Nanobody variants against an AraC-type domain protein

The target is an AraC-type arabinose-binding/dimerisation domain-containing protein from Actinomycetota, and the sequence used may represent a single domain of it.

Target sequence: MGFTNKSTAETQDFGLAVDRSADLDDITVNFVSIRETHSLKDALAGLPNGQCACPHWGYVLAGTLTVDYGDREESYGPGDAFYMTPGHVPTAEAGSEFVQFSPKDQLAATVAAIQAHMQQLQQA

Starting nanobody (VHH) sequence: QLQLVESGGGLVQAGGSLRLSCTASGSAYVMGWFRQGPGKEREFVAVINLEAGPTYYVDSVKGRFTISRDNAKNTLYLQMNSLKSEDTAVYYCAAGTIIQGGKQYWGKGTRVTVSS

The two are predicted to dock like this:
Amino acid sequence: MGFTNKSTAETQDFGLAVDRSADLDDITVNFVSIRETHSLKDALAGLPNGQCACPHWGYVLAGTLTVDYGDREESYGPGDAFYMTPGHVPTAEAGSEFVQFSPKDQLAATVAAIQAHMQQLQQA
Amino acid sequence: QLQLVESGGGLVQAGGSLRLSCTASGSAYVMGWFRQGPGKEREFVAVINLEAGPTYYVDSVKGRFTISRDNAKNTLYLQMNSLKSEDTAVYYCAAGTIIQGGKQYWGKGTRVTVSS
């Protein structure tokens, strides 16, 4: 199937954000709604350099997505198509809405690494 | 595989209070409470962040419910005050990350019934 949408994608409500996702072949599509402003800095702290290596392509429907690359910062607003290159730490403002496309296996690897970091914290 | 076990549900009169607990088998970045009332879809109730402790609540419970966690015990709490009949639901503990495509773990739920 060559398309998906928010109404048919699988919903996961994380409280701070709602993620609606589906796979299109080797690409994961995420429709993201942000309830409260937050950064992924702490979630990414266990990854190399504290950064996400998974590339994302997307489009902002509402609000602001701010990305810290360490040496520079980029902000994406409504109507922007973006390429969030490897090495990013995103922050999203409350009320933001965006769609994001990522390589399925790279995204899964990033999620697994974050989960492994959280397990290490329980052992400390 | 993160495991979550809720407790503390029960029958309570309107205006009363109840405290829910959720013990996790490990750490999670974000933990929260959801509920499913009779004939309704599961809805977000409250969430708390591991690091900074920011909390967020659905509007219908603001000022009445308080979420907290004890990181040393991997335990999440929901203090519910001034309970109303519309708070009747199965309450689920949830844990996970807030990244796109991240896995979310759920407990089996604990039933709260608020009688008039």

Numbering is sequential along each chain and follows no antibody scheme. The site on the target includes the strand and loop from Q12 to L16, strand residues D19, N30, V32 and Q100, the stretch from R35 to A43, and a helical surface from L107 to Q122. All structures and binding effects described here are computed, and none is measured experimentally. Each mutant is compared with the template, the best design up to that point, and all replacements are in the binder.

The first mutant combines G26->I in CDR1 with K103->A in CDR3, and the predicted effect is negative. In the template, G26 only grazes target Q122, while K103 lies loosely against target Q12, F14, V111 and Q115. The mutant cannot be placed reliably, and these marginal contacts do not reveal which replacement is responsible.

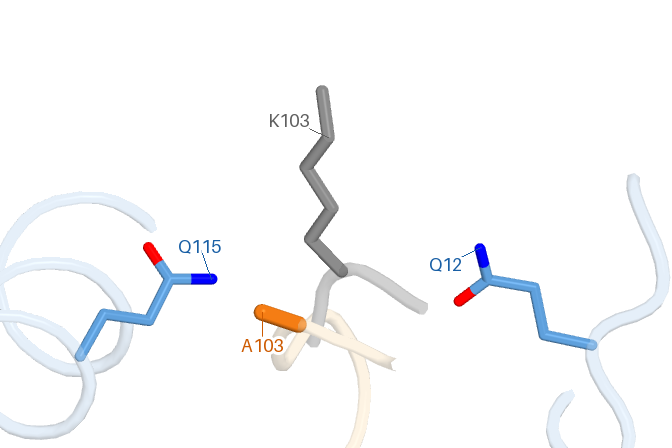
K103->A near target Q12 and Q115, with the old side chain in gray, the new one in orange and target residues in blue. Dashes in these pictures mark polar contacts in a single prediction; the description keeps to bonds found in a majority of the models.

Together, V47->G and Y56->K, which flank CDR2, are expected to reduce affinity greatly. V47 rests on target G15 and L16, and Y56 on target E36; no dependable complex emerges after their replacement. Glycine may leave a cavity, and lysine lacks the flat packing surface of tyrosine, but the two effects cannot be separated.

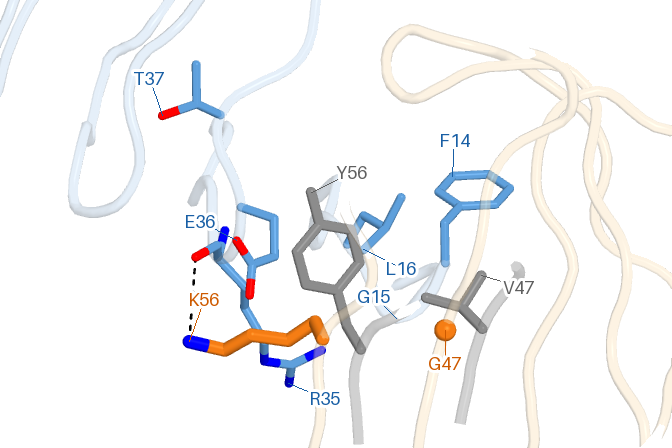
V47->G and Y56->K with target F14 to L16 and R35 to T37.

For G101->M in CDR3, the predicted effect is negative. The glycine lightly touches target D19, N30, L107 and V111, and the mutant's binding mode is uncertain. Methionine may be too large for this space, or the loop may need the backbone freedom of glycine.

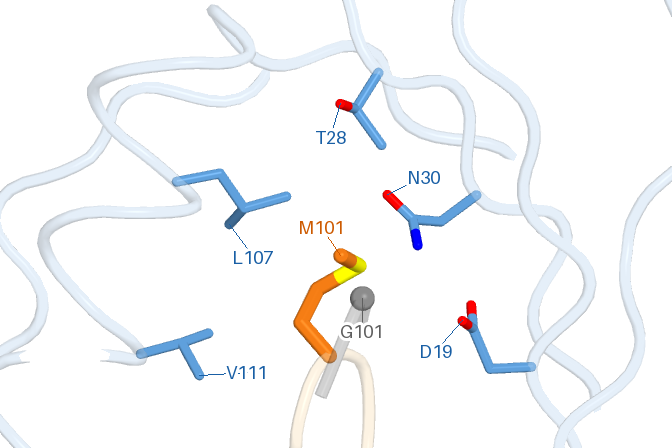
G101->M among target D19, N30, L107 and V111.

The CDR1 replacement S27->D is expected to reduce affinity. Serine sits against target M118 and forms a backbone hydrogen bond to target Q122, whereas aspartate yields no reliable placement. A charge may be poorly accommodated beside the nonpolar methionine.

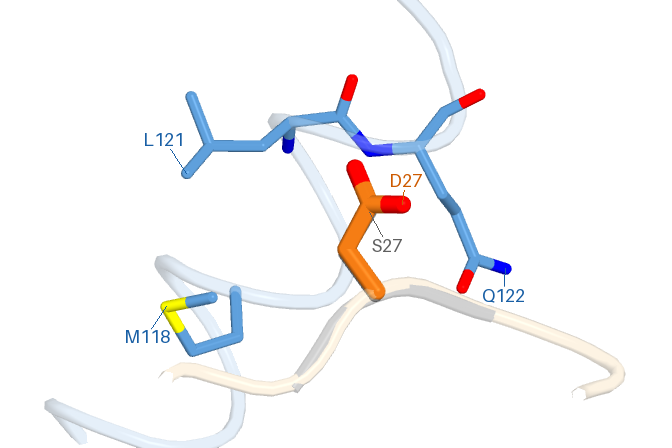
S27->D laid onto the template's pose, beside target M118, L121 and Q122.

In the same loop, Y29->N has a negative predicted effect. The tyrosine spans target D42, A43 and M118, linking two parts of the site. The mutant's contacts are unresolved, but a short, polar asparagine probably cannot cover the same surface.

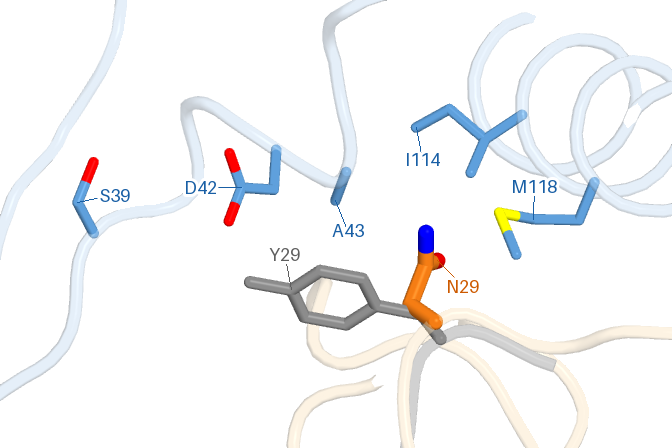
Y29->N with target D42, A43, I114 and M118.

I98->P in CDR3 is expected to enhance affinity. Isoleucine contacts target L16, H38 and L40, whereas proline lies against target F14. Proline restricts the backbone and often pairs well with aromatic rings, and either property could outweigh the lost contacts. This mutant becomes the template.

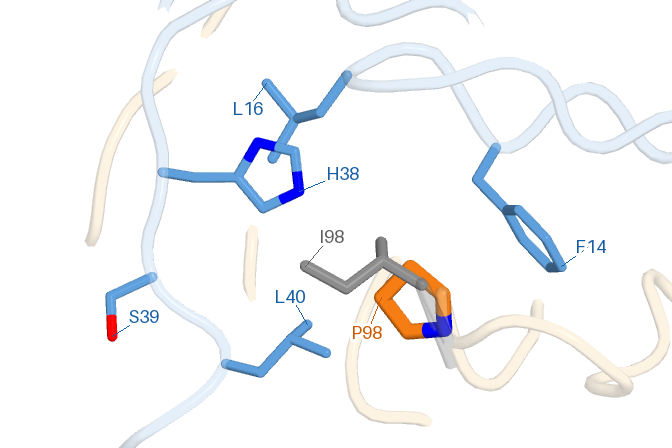
I98->P with target F14, L16, H38 and L40.

At the adjacent position, T97->S has a strongly negative predicted effect. Threonine packs against target I114, and the serine mutant has no well-defined position on the target. Serine keeps the hydroxyl but lacks the methyl group, suggesting that this group supports nonpolar packing or the shape of the loop.

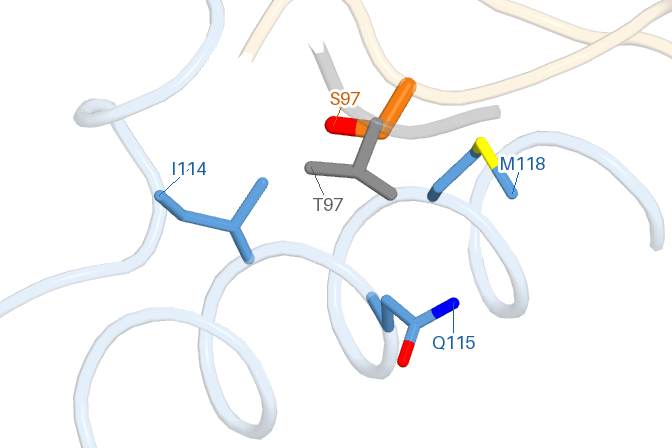
T97->S facing target I114, Q115 and M118.

Q104->T, near the end of CDR3, is expected to reduce affinity sharply. The glutamine makes a backbone hydrogen bond to target Q12, bonds to the backbone of target D13 and rests on target F14. Threonine gives no trustworthy complex and is probably too short to reach the D13 backbone.

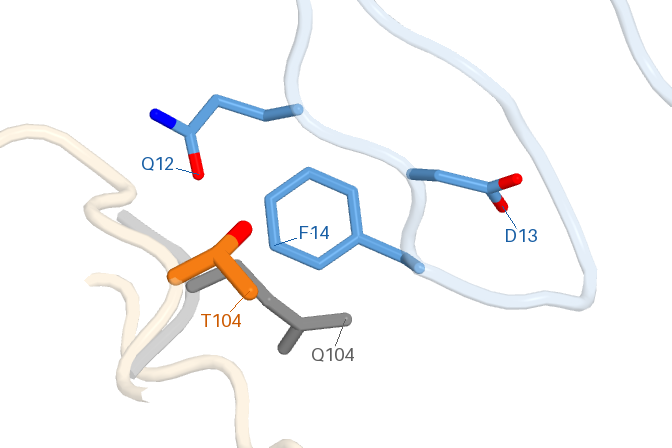
Q104->T laid onto the template's pose, beside target Q12, D13 and F14.

With Q104->H, the predicted effect is also strongly negative. Histidine can form hydrogen bonds, yet this mutant is not placed with confidence. Its rigid ring may be unable to present a donor or acceptor where the glutamine amide meets target D13.

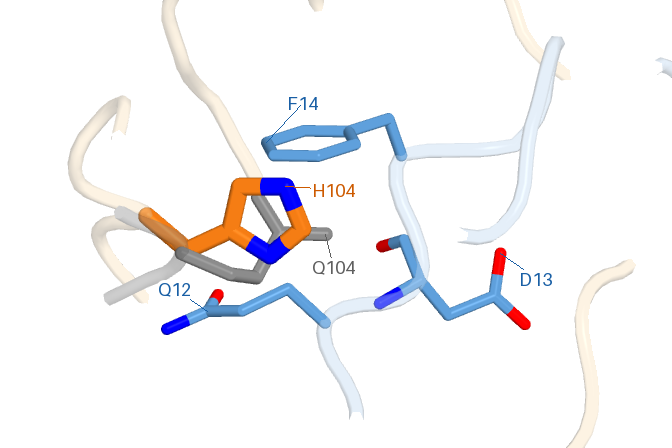
Q104->H with target Q12, D13 and F14.

The Q104->I mutant is expected to reduce affinity by a large margin. Its binding mode is unresolved, but an isoleucine side chain cannot hydrogen bond to target D13. Nonpolar bulk beside target F14 appears to be no substitute for the amide.

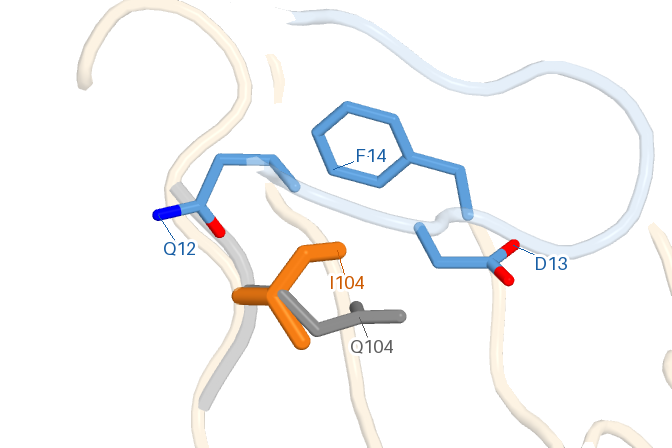
Q104->I superimposed on the template's pose, with target Q12, D13 and F14.

For Q100->P in the binder's CDR3, the predicted effect is positive. Both side chains contact target N30, V32 and the target's own Q100, and binder I99 loses its packing against target I114, so the contacts do not explain the gain. Proline may hold the loop closer to its bound shape. The template now carries P98 and P100.

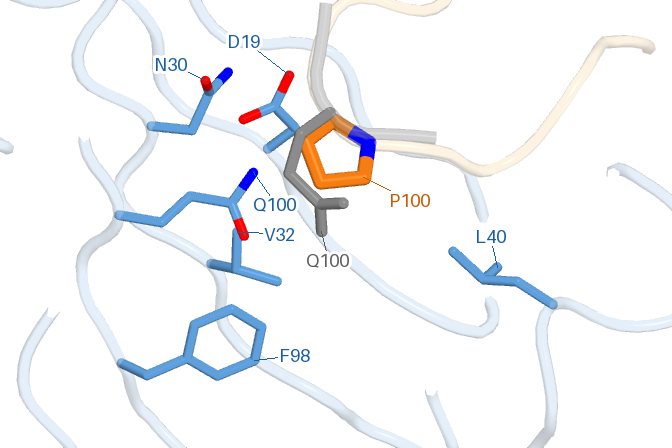
Binder Q100->P with target D19, N30, V32 and Q100.

G102->D is expected to reduce affinity substantially. This CDR3 glycine skims target Q12, F14, D19 and V111, and the mutant cannot be positioned reliably. Aspartate could crowd the loop, be repelled by target D19, or both.

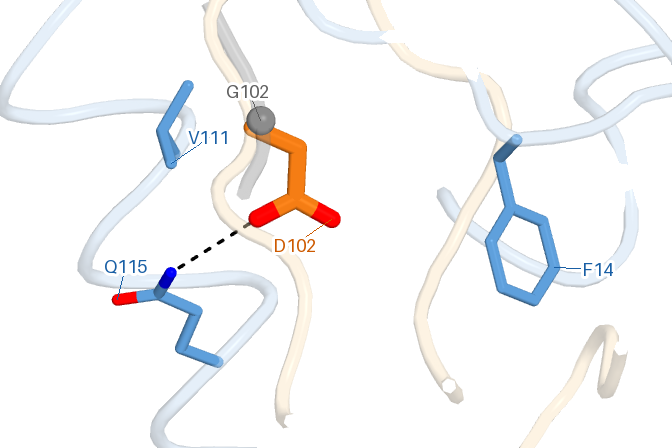
G102->D near target F14, V111 and Q115.

The predicted effect of T97->E is strongly negative. Threonine still packs against target I114 in this template, while glutamate gives no credible complex. Like serine, glutamate lacks the compact branched shape that seems to suit this position, and it also brings a charge toward a nonpolar surface.

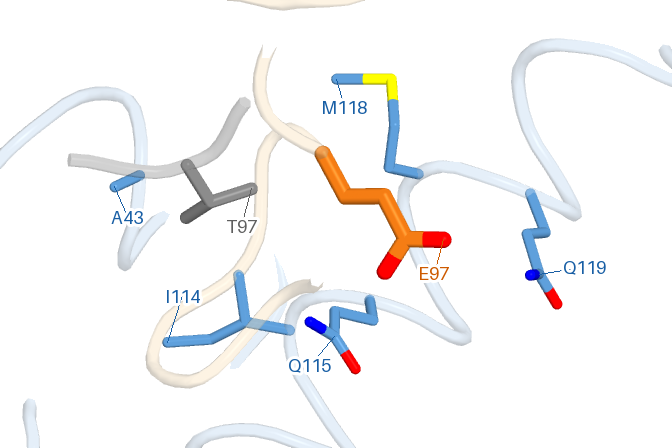
T97->E laid onto the template's pose, near target A43, I114, Q115 and M118.

Pairing N49->D in CDR2 with I99->V in CDR3 is expected to enhance affinity. N49 brushes target L16, whereas D49 has no persistent target contact. I99 contacts target L40 and V111; the smaller V99 keeps L40 and exchanges V111 for I114. Elsewhere, binder V47 gains packing against target G15, and binder Y29 loses it against target D42. Valine may let the loop seat differently, but neither replacement is tested alone. Both enter the template.

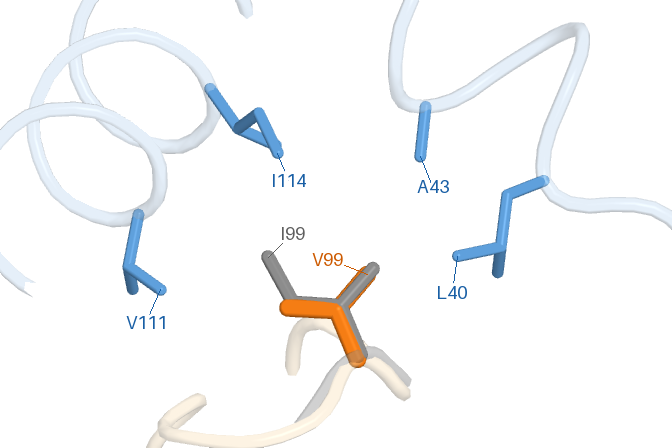
I99->V among target L40, A43, V111 and I114.

On this template, T97->S again has a strongly negative predicted effect. Threonine now only grazes target F14, I114 and Q115, and serine is similarly loose against target F14, A43, I114 and M118. However, binder P98 loses its packing with target F14, and binder Q104 its backbone hydrogen bond to target Q12. Binder Y56 shifts from target L16 to R35, while binder Y29 and D49 pick up target D42 and L16, respectively. These changes suggest that threonine helps organize CDR3 beyond its own contacts.

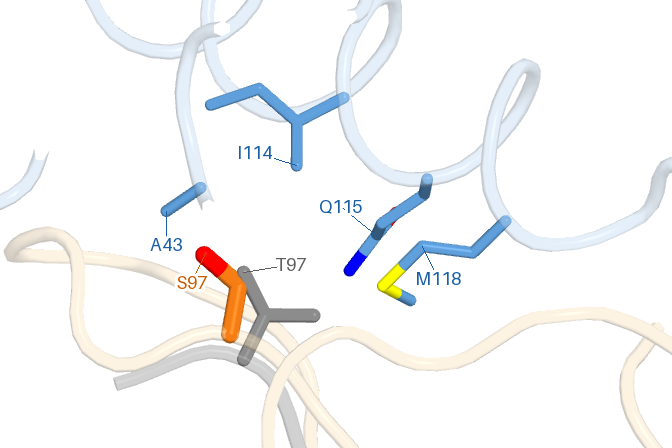
T97->S with target A43, I114, Q115 and M118.

P98->A combined with Q104->F is expected to reduce affinity greatly. Both template residues lie against target F14, and Q104 also hydrogen bonds to target Q12 and D13. The mutant has no dependable placement. Loss of the amide is a plausible cause given the other Q104 mutants, although greater flexibility at position 98 may contribute.

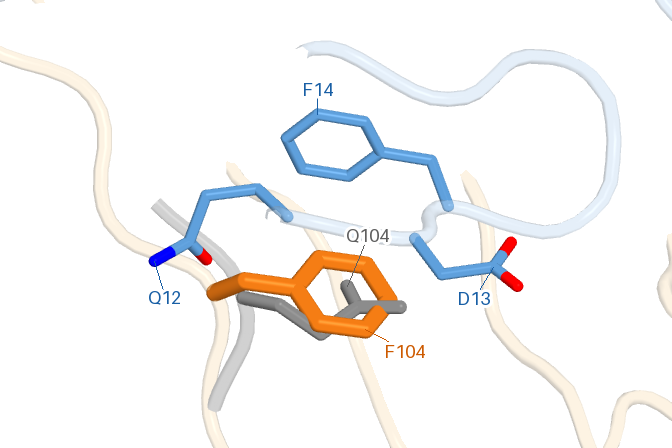
Q104->F laid onto the template's pose, beside target Q12, D13 and F14.

For V47->I, the predicted effect is negative. Both side chains rest on target G15 and L16. Binder Y29 gains packing with target D42 and binder F34 with target G15, but binder D49 also comes close to the like-charged target D42. The extra bulk may shift the interface enough to introduce this repulsion.

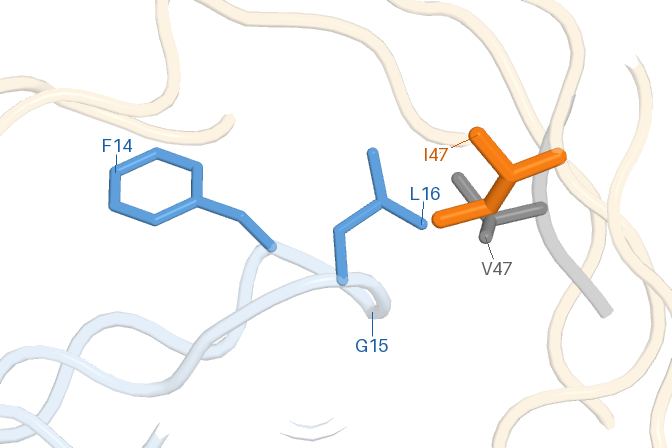
V47->I against target F14, G15 and L16.

The best design of the series carries N49->D, I98->P, I99->V and Q100->P. Their combined predicted effect relative to the start is strongly positive, and the interface is modelled with moderate confidence.

Final nanobody sequence: QLQLVESGGGLVQAGGSLRLSCTASGSAYVMGWFRQGPGKEREFVAVIDLEAGPTYYVDSVKGRFTISRDNAKNTLYLQMNSLKSEDTAVYYCAAGTPVPGGKQYWGKGTRVTVSS

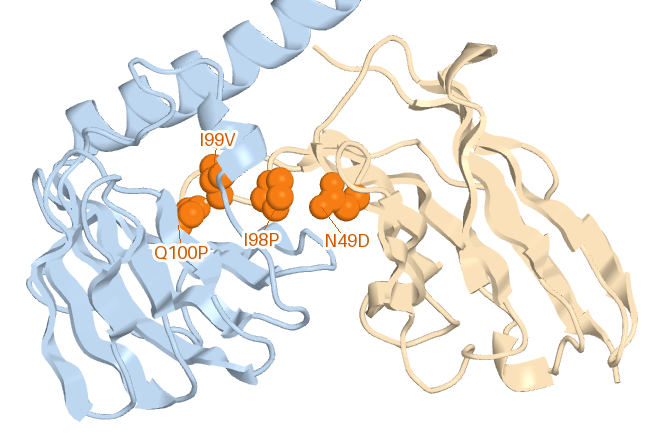
The whole final complex, with the target in pale blue, the binder in pale orange and side chains that differ from the start as orange spheres.

The predictions favor a binder with a compact, conformationally restricted CDR3. It has threonine at 97, proline at 98 against target F14, an aliphatic residue such as valine at 99 against target L40 and I114, and proline at 100 over target N30 and Q100. Glycine is preferred at 102 and at 101, whose backbone bonds to target D19 in the final model. Position 104 calls for glutamine, which hydrogen bonds along target Q12 and D13.

Outside CDR3, the favored binder keeps a small neutral residue at 27 near target Q122 and an aromatic one at 29 across target A43, I114 and M118. It retains valine at 47 over target G15 and L16, and tyrosine at 56 against target L16 and E36, although Y56 is tested only in a double mutant. The predictions argue against acidic side chains at binder positions 27, 97 and 102, added bulk at 47 or 101, removal of the T97 methyl group, and loss of the Q104 amide.